The target is Ste50, an adaptor protein in the signalling pathways of the yeast Saccharomyces cerevisiae. Its site is mostly helical, with nonpolar side chains set among polar and positively charged ones.

Target sequence: GSHMNNEDFSQWSVDDVITWCISTLEVEETDPLCQRLRENDIVGDLLPELCLQDCQDLCDGDLNKAIKFKILINKMRDSKLEWKD

Starting binder, a 92-residue miniprotein: EDYVRRRLRELADAIGDPELVARVFGNPRKLRAFRMILAAMRSPAFREIDGPDDFADLLRDELGVDAEELRGNEKVKAAIARAYEEERERAQ

Computed backbone of the complex, before any changes:
Amino acid sequence: GSHMNNEDFSQWSVDDVITWCISTLEVEETDPLCQRLRENDIVGDLLPELCLQDCQDLCDGDLNKAIKFKILINKMRDSKLEWKD
Amino acid sequence: EDYVRRRLRELADAIGDPELVARVFGNPRKLRAFRMILAAMRSPAFREIDGPDDFADLLRDELGVDAEELRGNEKVKAAIARAYEEERERAQ
Repeated sequence: GSHMNNEDFSQWSVDDVITWCISTLEVEETDPLCQRLRENDIVGDLLPELCLQDCQDLCDGDLNKAIKFKILINKMRDSKLEWKD
Repeated sequence: EDYVRRRLRELADAIGDPELVARVFGNPRKLRAFRMILAAMRSPAFREIDGPDDFADLLRDELGVDAEELRGNEKVKAAIARAYEEERERAQ
């Protein structure tokens, strides 16, 4: 339809998650974040369950990237909730 | 530690939750998360893009605070703004 509710982030594969990270965090596919997402099989359904410590671990201890990552996850989730009212 | 406790008391007062400080300091995961959120508030990367809702969502997820009590709460917005202004003063 006019928006991605039927294919929301909960249906994302690891590759979809990585593509989203590349676009929104402006990282390259070779970035440690992308490698760790693949290593840990972080699919879209798991994104909301990542706590800040998990995000920092995925980002190899880069606090700024980890916080930005978590904020983007929260915005994605809240945007979906806002639209599904 | 004294800085972290002070900021947490400000938040507790803003939302009217007198037990928040004890709950966070009694839970190492929550304390660690709160320290990370404070560090983000101090980061130059977030001063231009941060909004009260972004940090309210982090606080909800990590500390278990009611998001409705955070969103639109002028006392919480003021506490966040004070943290940012202290970072500007320190950067000078």

Every structure and binding outcome here comes from computation, and none from measurement. Each mutant is made from the current lead, the best design so far, and compared with it. Mutated residues are the binder's, and the partners they touch are the target's.

Does changing alanine 33 to proline and arginine 60 to isoleucine damage the interface? Ala33 grazes target Leu52, while Arg60 forms a salt bridge with Asp78 near the like-charged Arg77.

Prediction: Yes, binding likely suffers. No reliable pose emerges. Proline may disturb helix 3, though the loss of Arg60 could also contribute.

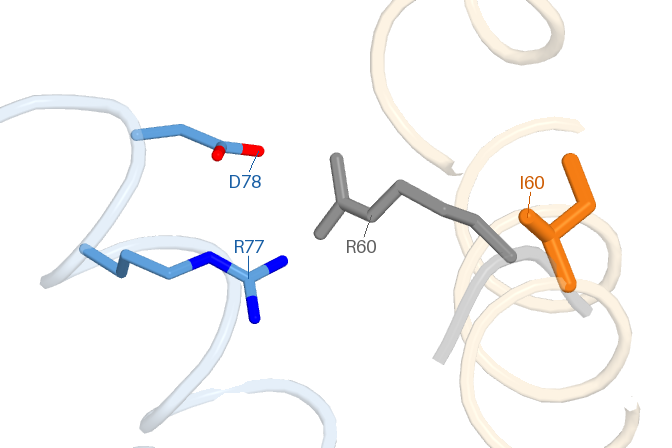
Arginine 60 to isoleucine beside target Arg77 and Asp78, with old side chains gray, new ones orange and target residues blue. Only one of the repeated predictions is pictured each time, with dashes for its possible hydrogen bonds; some don't hold up in repeat predictions, and the text doesn't count them.

Do arginine 32 to histidine, phenylalanine 46 to leucine and arginine 60 to glutamine strengthen or weaken the complex? Arg32 brushes target Gln53, Phe46 rests on Asn64, Ile67 and Lys68, and Arg60 pairs with Asp78.

Prediction: They do neither. His32 hydrogen-bonds to Gln53, Leu46 keeps phenylalanine's partners, and Gln60 has no lasting contact. The salt bridge seems dispensable here.

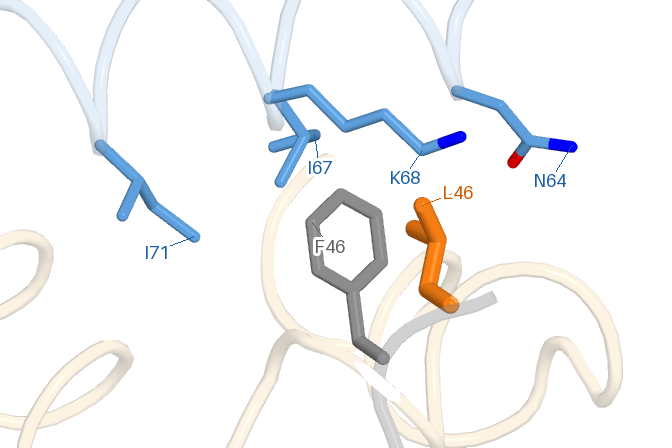
Phenylalanine 46 to leucine, with target Asn64, Ile67, Lys68 and Ile71.

What is your best estimate for alanine 39 to glycine with phenylalanine 46 to tryptophan? Ala39 just reaches target Leu63, and Phe46 lies against Asn64, Ile67 and Lys68.

Prediction: Binding is preserved, by this estimate. Gly39 still skims Leu63, but Trp46 finds no steady partner and binder Ile37 slips off Leu52. The contacts do not explain why these losses are tolerated.

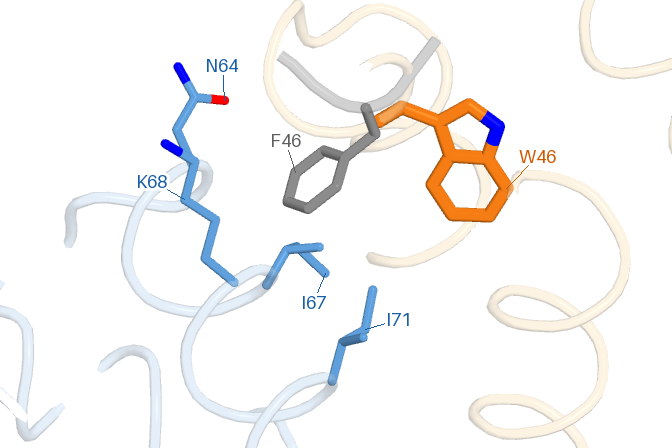
Phenylalanine 46 to tryptophan, with target Asn64, Ile67, Lys68 and Ile71.

Do isoleucine 37 to valine, leucine 58 to lysine and aspartate 61 to glutamate harm the interface? Ile37 touches target Leu52, and Leu58 sits on Ile67, Lys70 and Ile71. Asp61 forms salt bridges with Lys70 and Arg77 and a hydrogen bond with Asn74.

Prediction: Yes, binding likely suffers, and the pose becomes uncertain. Lys58 is a plausible cause, since it brings positive charge to a greasy patch beside Lys70.

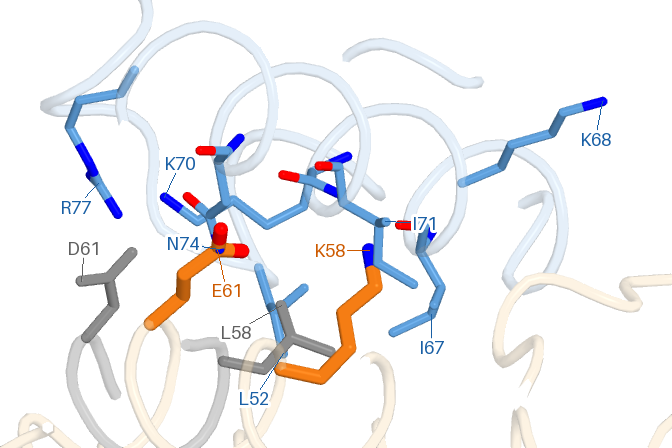
Leucine 58 to lysine and aspartate 61 to glutamate, overlaid on the lead's pose near target Leu52, Ile67, Lys70, Ile71 and Arg77.

Does alanine 39 to glutamate strengthen or weaken the complex? Ala39, in helix 3, hardly reaches target Leu63.

Prediction: It strengthens it, and this mutant becomes the current lead. Glu39 packs against Leu63, probably using the carbon stem that alanine and glycine lack.

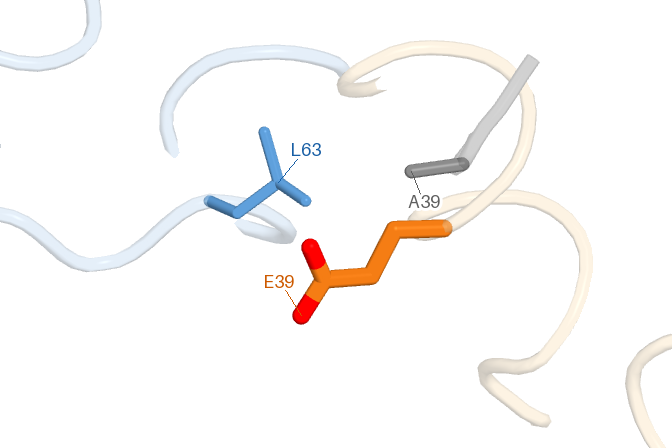
Alanine 39 to glutamate, with target Leu63.

How would you expect alanine 40 to leucine with glutamate 48 to phenylalanine to affect binding? Ala40 nestles against target Leu63 and Ile67, and Glu48 pairs with Lys68.

Prediction: Binding weakens greatly, by this estimate, with no dependable pose. Leucine may crowd a tight space, and phenylalanine cannot keep the salt bridge.

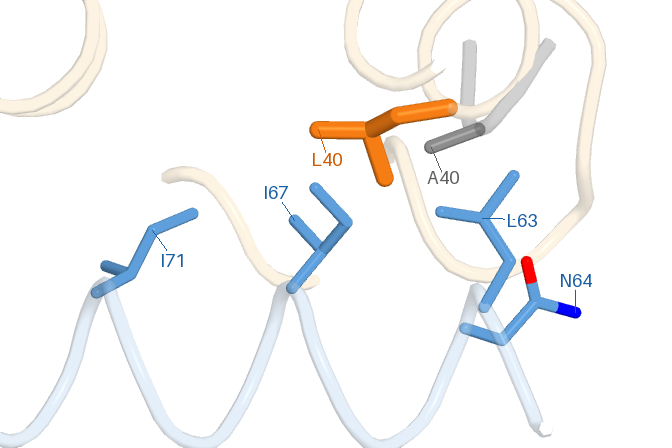
Alanine 40 to leucine, with target Leu63, Asn64, Ile67 and Ile71.

Is the interface damaged by methionine 36 to isoleucine, isoleucine 37 to phenylalanine and aspartate 54 to tyrosine? Met36 covers target Leu52, Gln56 and Leu63, and Ile37 grazes Leu52 and Ile67. Asp54 rests on Ile71 and pairs with Lys75.

Prediction: Yes, binding likely suffers. The binder cannot be placed with confidence. Altered shapes in helix 3 or the removal of a charge pair could be responsible.

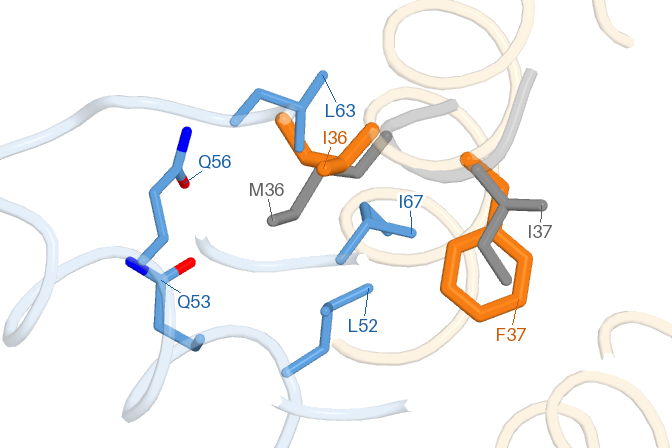
Methionine 36 to isoleucine and isoleucine 37 to phenylalanine, overlaid on the lead's pose near target Leu52, Gln53, Gln56, Leu63 and Ile67.

Does isoleucine 37 to asparagine make the complex stronger or weaker? Ile37 touches target Leu52 and Ile67 only lightly.

Prediction: Much weaker, with no trustworthy pose. Such light contacts hardly explain the loss. A polar amide may suit these nonpolar surroundings poorly, or isoleucine may support the binder's own fold.

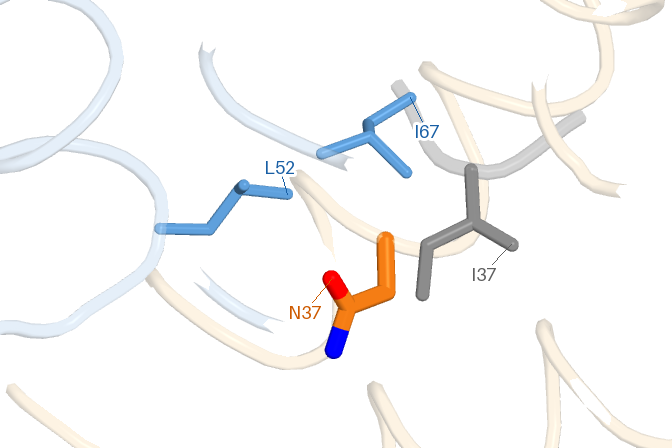
Isoleucine 37 to asparagine, with target Leu52 and Ile67.

What is your estimate for phenylalanine 46 to leucine with aspartate 50 to phenylalanine? Phe46 contacts target Asn64, Ile67 and Lys68, while Asp50, in a loop, has no steady partner.

Prediction: Binding strengthens, and both mutations enter the current lead. Leu46 keeps the same contacts, and Phe50 spreads over Lys68, Ile71, Leu72 and Lys75, although binder Arg60 loses its salt bridge. The new ring probably helps by covering nonpolar side chains and lysine stems, but it is not tested alone.

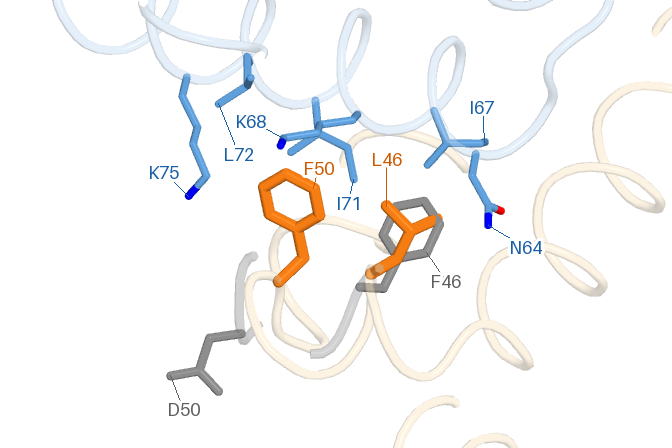
Phenylalanine 46 to leucine and aspartate 50 to phenylalanine, with target Asn64, Ile67, Lys68, Ile71, Leu72 and Lys75.

Do aspartate 57 to threonine and glutamate 62 to aspartate damage the interface? Asp57 lies near the like-charged target Asp78. Glu62 packs against Leu52 and hydrogen-bonds to its backbone.

Prediction: No, binding likely holds. Thr57 meets Asn74 and Asp62 keeps glutamate's contacts, while binder Phe50 leaves Lys75. Either acid seems able to reach the backbone.

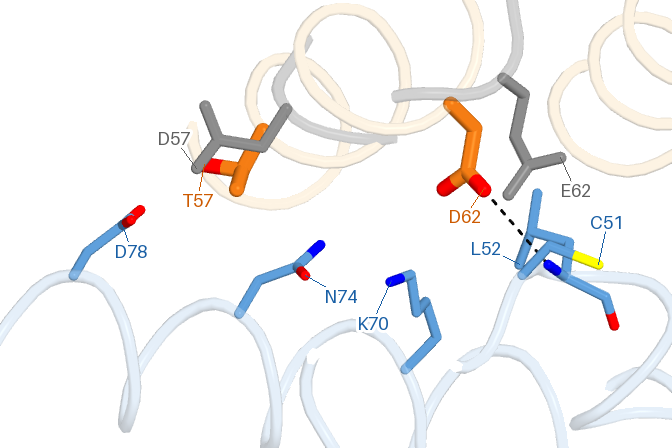
Glutamate 62 to aspartate and aspartate 57 to threonine, with target Cys51, Leu52, Lys70, Asn74 and Asp78.

Does leucine 46 to tyrosine strengthen or weaken the complex? Leu46, in helix 4, sits on target Asn64, Ile67 and Lys68.

Prediction: It weakens it sharply. Tyr46 touches Asn64 and hydrogen-bonds to its backbone, but leaves Ile67 and Lys68. Binder Arg60 regains Asp78, while Phe50 loses Leu72 and Lys75. Tryptophan was tolerated before Phe50 arrived, so the cause may be disturbed packing around that ring more than size alone.

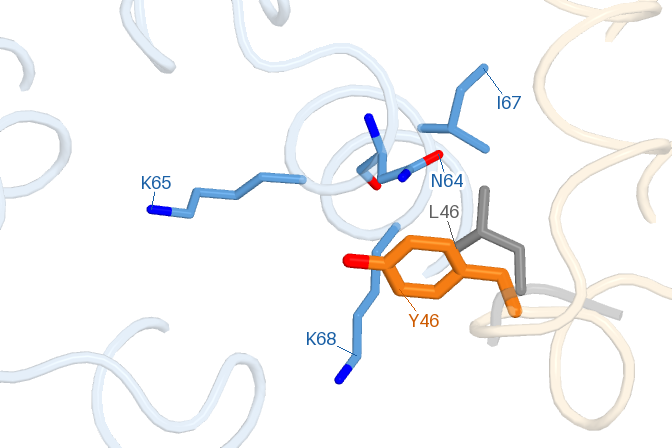
Leucine 46 to tyrosine, with target Asn64, Lys65, Ile67 and Lys68.

How would you expect aspartate 57 to glutamate with aspartate 61 to glutamine to affect binding? Asp57 is close to target Asp78, and Asp61 forms salt bridges with Lys70 and Arg77.

Prediction: Binding strengthens, by this estimate, and the pair joins the current lead. Glu57 packs against Asn74, and Gln61 hydrogen-bonds to it. These contacts and eased repulsion from Asp78 may together outweigh the lost salt bridges.

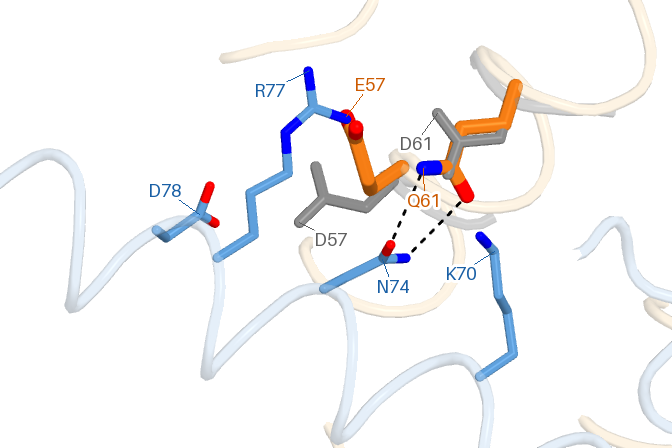
Aspartate 61 to glutamine and aspartate 57 to glutamate, with target Lys70, Asn74, Arg77 and Asp78.

Do leucine 46 to proline and phenylalanine 55 to proline harm the interface? Leu46 lies on target Asn64, Ile67 and Lys68, and Phe55 brushes Ile67 and Ile71.

Prediction: Yes, binding likely suffers severely, and no reliable pose remains. Proline lacks the backbone hydrogen a helix needs, so helices 4 and 5 may be distorted.

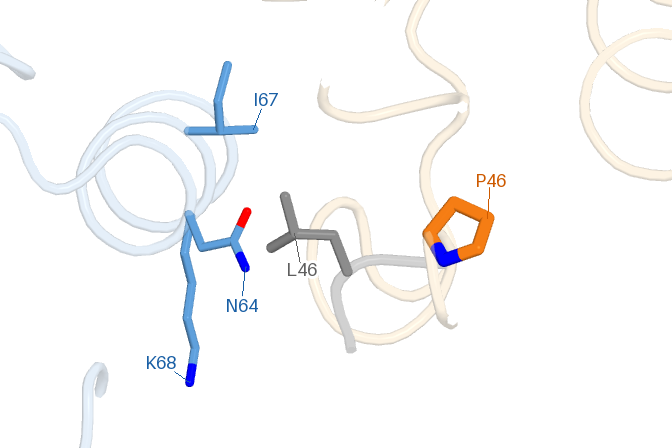
Leucine 46 to proline, overlaid on the lead's pose near target Asn64, Ile67 and Lys68.

Do arginine 32 to histidine and alanine 40 to phenylalanine strengthen or weaken the complex? Arg32 grazes target Gln53, and Ala40 sits against Ile67.

Prediction: They weaken it greatly. His32 still grazes Gln53 and Phe40 touches Leu63 and Ile67, but binder Ser43 loses its hydrogen bond to Asn64 and binder Ile49 leaves Lys68. Histidine was tolerated in an earlier mutant, so the likelier cause is the ring wedging the surfaces apart.

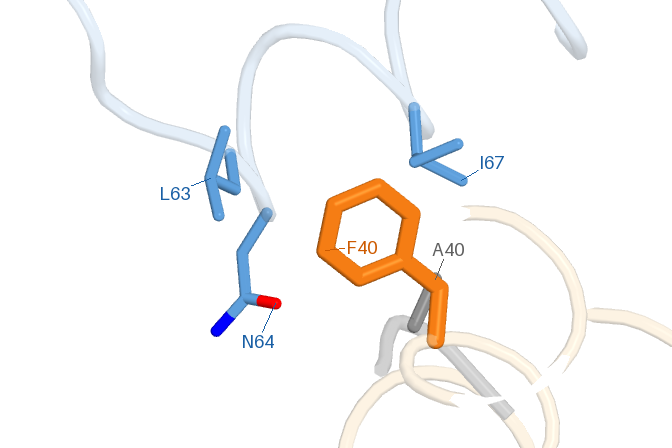
Alanine 40 to phenylalanine, with target Leu63, Asn64 and Ile67.

What is your best estimate for phenylalanine 50 to tyrosine with glutamine 61 to serine? Phe50 covers target Lys68, Ile71, Leu72 and Lys75, and Gln61 hydrogen-bonds to Asn74.

Prediction: Binding is preserved. Tyr50 keeps only Lys68 and Ile71, and Ser61 retains the hydrogen bond. Among other shifts, binder Ile49 leaves Lys68 and binder Arg29 pairs with target Asp54, so gains may offset losses.

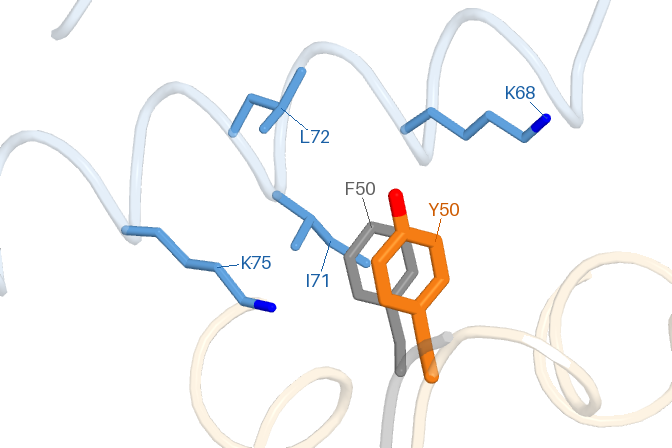
Phenylalanine 50 to tyrosine, with target Lys68, Ile71, Leu72 and Lys75.

Is the interface damaged by phenylalanine 34 to methionine, isoleucine 49 to leucine and glutamate 89 to alanine? Only Ile49 has a steady partner, target Lys68.

Prediction: No, binding likely benefits, and the current lead takes all three. Leu49 stays on Lys68, while Met34 and Ala89 make no lasting contact. Binder Phe55 now packs against Ile71 and binder Leu58 against Leu52, suggesting a subtle repacking that cannot be assigned to one mutation.

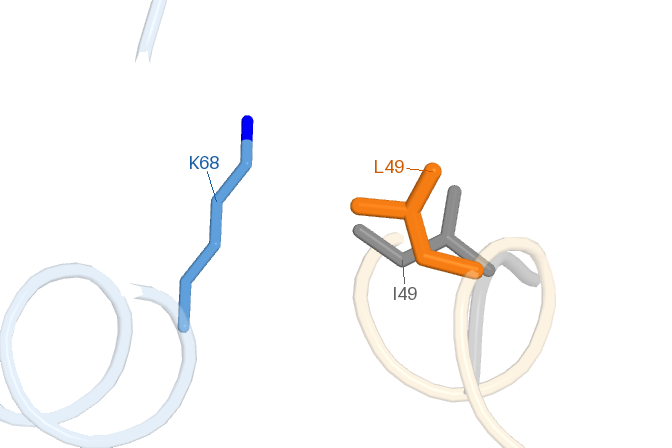
Isoleucine 49 to leucine, with target Lys68.

Do arginine 32 to glutamine and phenylalanine 50 to aspartate strengthen or weaken the complex? Arg32 rests on target Gln53, and Phe50 on Lys68, Ile71, Leu72 and Lys75.

Prediction: They weaken it sharply. Neither new residue keeps a steady contact. Binder Phe55 leaves Ile71 and binder Leu58 leaves Leu52, and although binder Glu57 pairs with Arg77, binder Arg60 moves near that same positive charge. Uncovering the patch beneath Phe50 probably matters most.

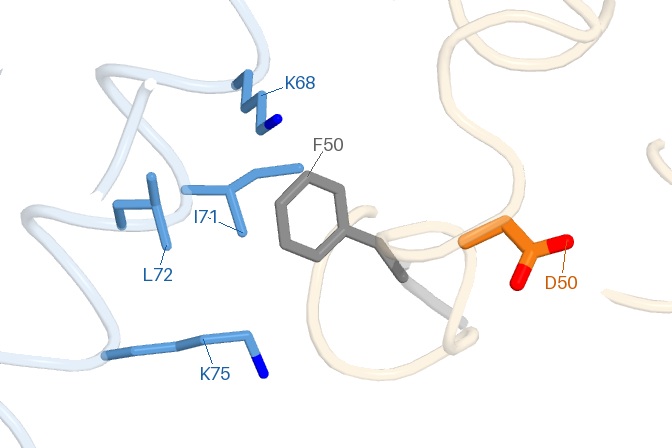
Phenylalanine 50 to aspartate, with target Lys68, Ile71, Leu72 and Lys75.

The best design overall carries Met34, Glu39, Leu46, Leu49, Phe50, Glu57, Gln61 and Ala89. It is predicted to bind far better than the starting binder, with a confidently modelled interface.

Final sequence: EDYVRRRLRELADAIGDPELVARVFGNPRKLRAMRMILEAMRSPALRELFGPDDFAELLRQELGVDAEELRGNEKVKAAIARAYEEERARAQ

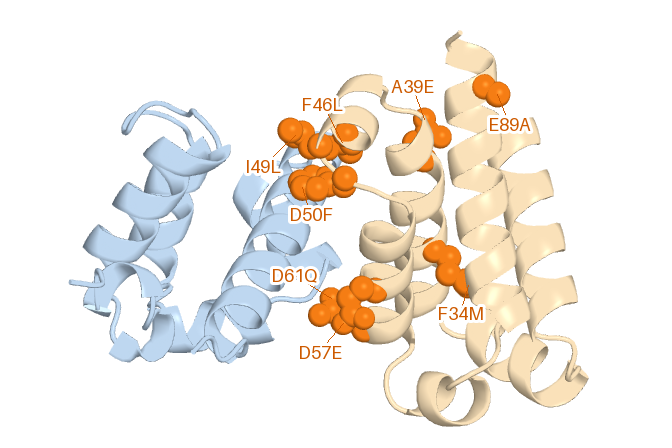
The final complex, with the target pale blue, the binder pale orange and side chains that differ from the start as orange spheres.

The predictions favor a binder that covers the target's nonpolar strip of Leu52, Leu63, Ile67, Ile71 and Leu72. In helix 3, that means Met36 and Ile37 against Leu52, a longer side chain such as glutamate at 39 to reach Leu63, and a small alanine at 40. Further along, they favor leucines at 46 and 49 by target Lys68, an aromatic ring at 50, and Phe55 and Leu58 over Ile71.

At the polar edge, the favored arrangement has binder Asp54 paired with Lys75, a neutral hydrogen-bonding residue at 61 for Asn74, and an acid at 62 for the backbone of Leu52. Salt bridges from 60 and 61 appear optional. The predictions argue against asparagine at 37 and tyrosine at 46 and, from combined mutants, against bulk at 40, aspartate at 50, lysine at 58 and prolines within the helices.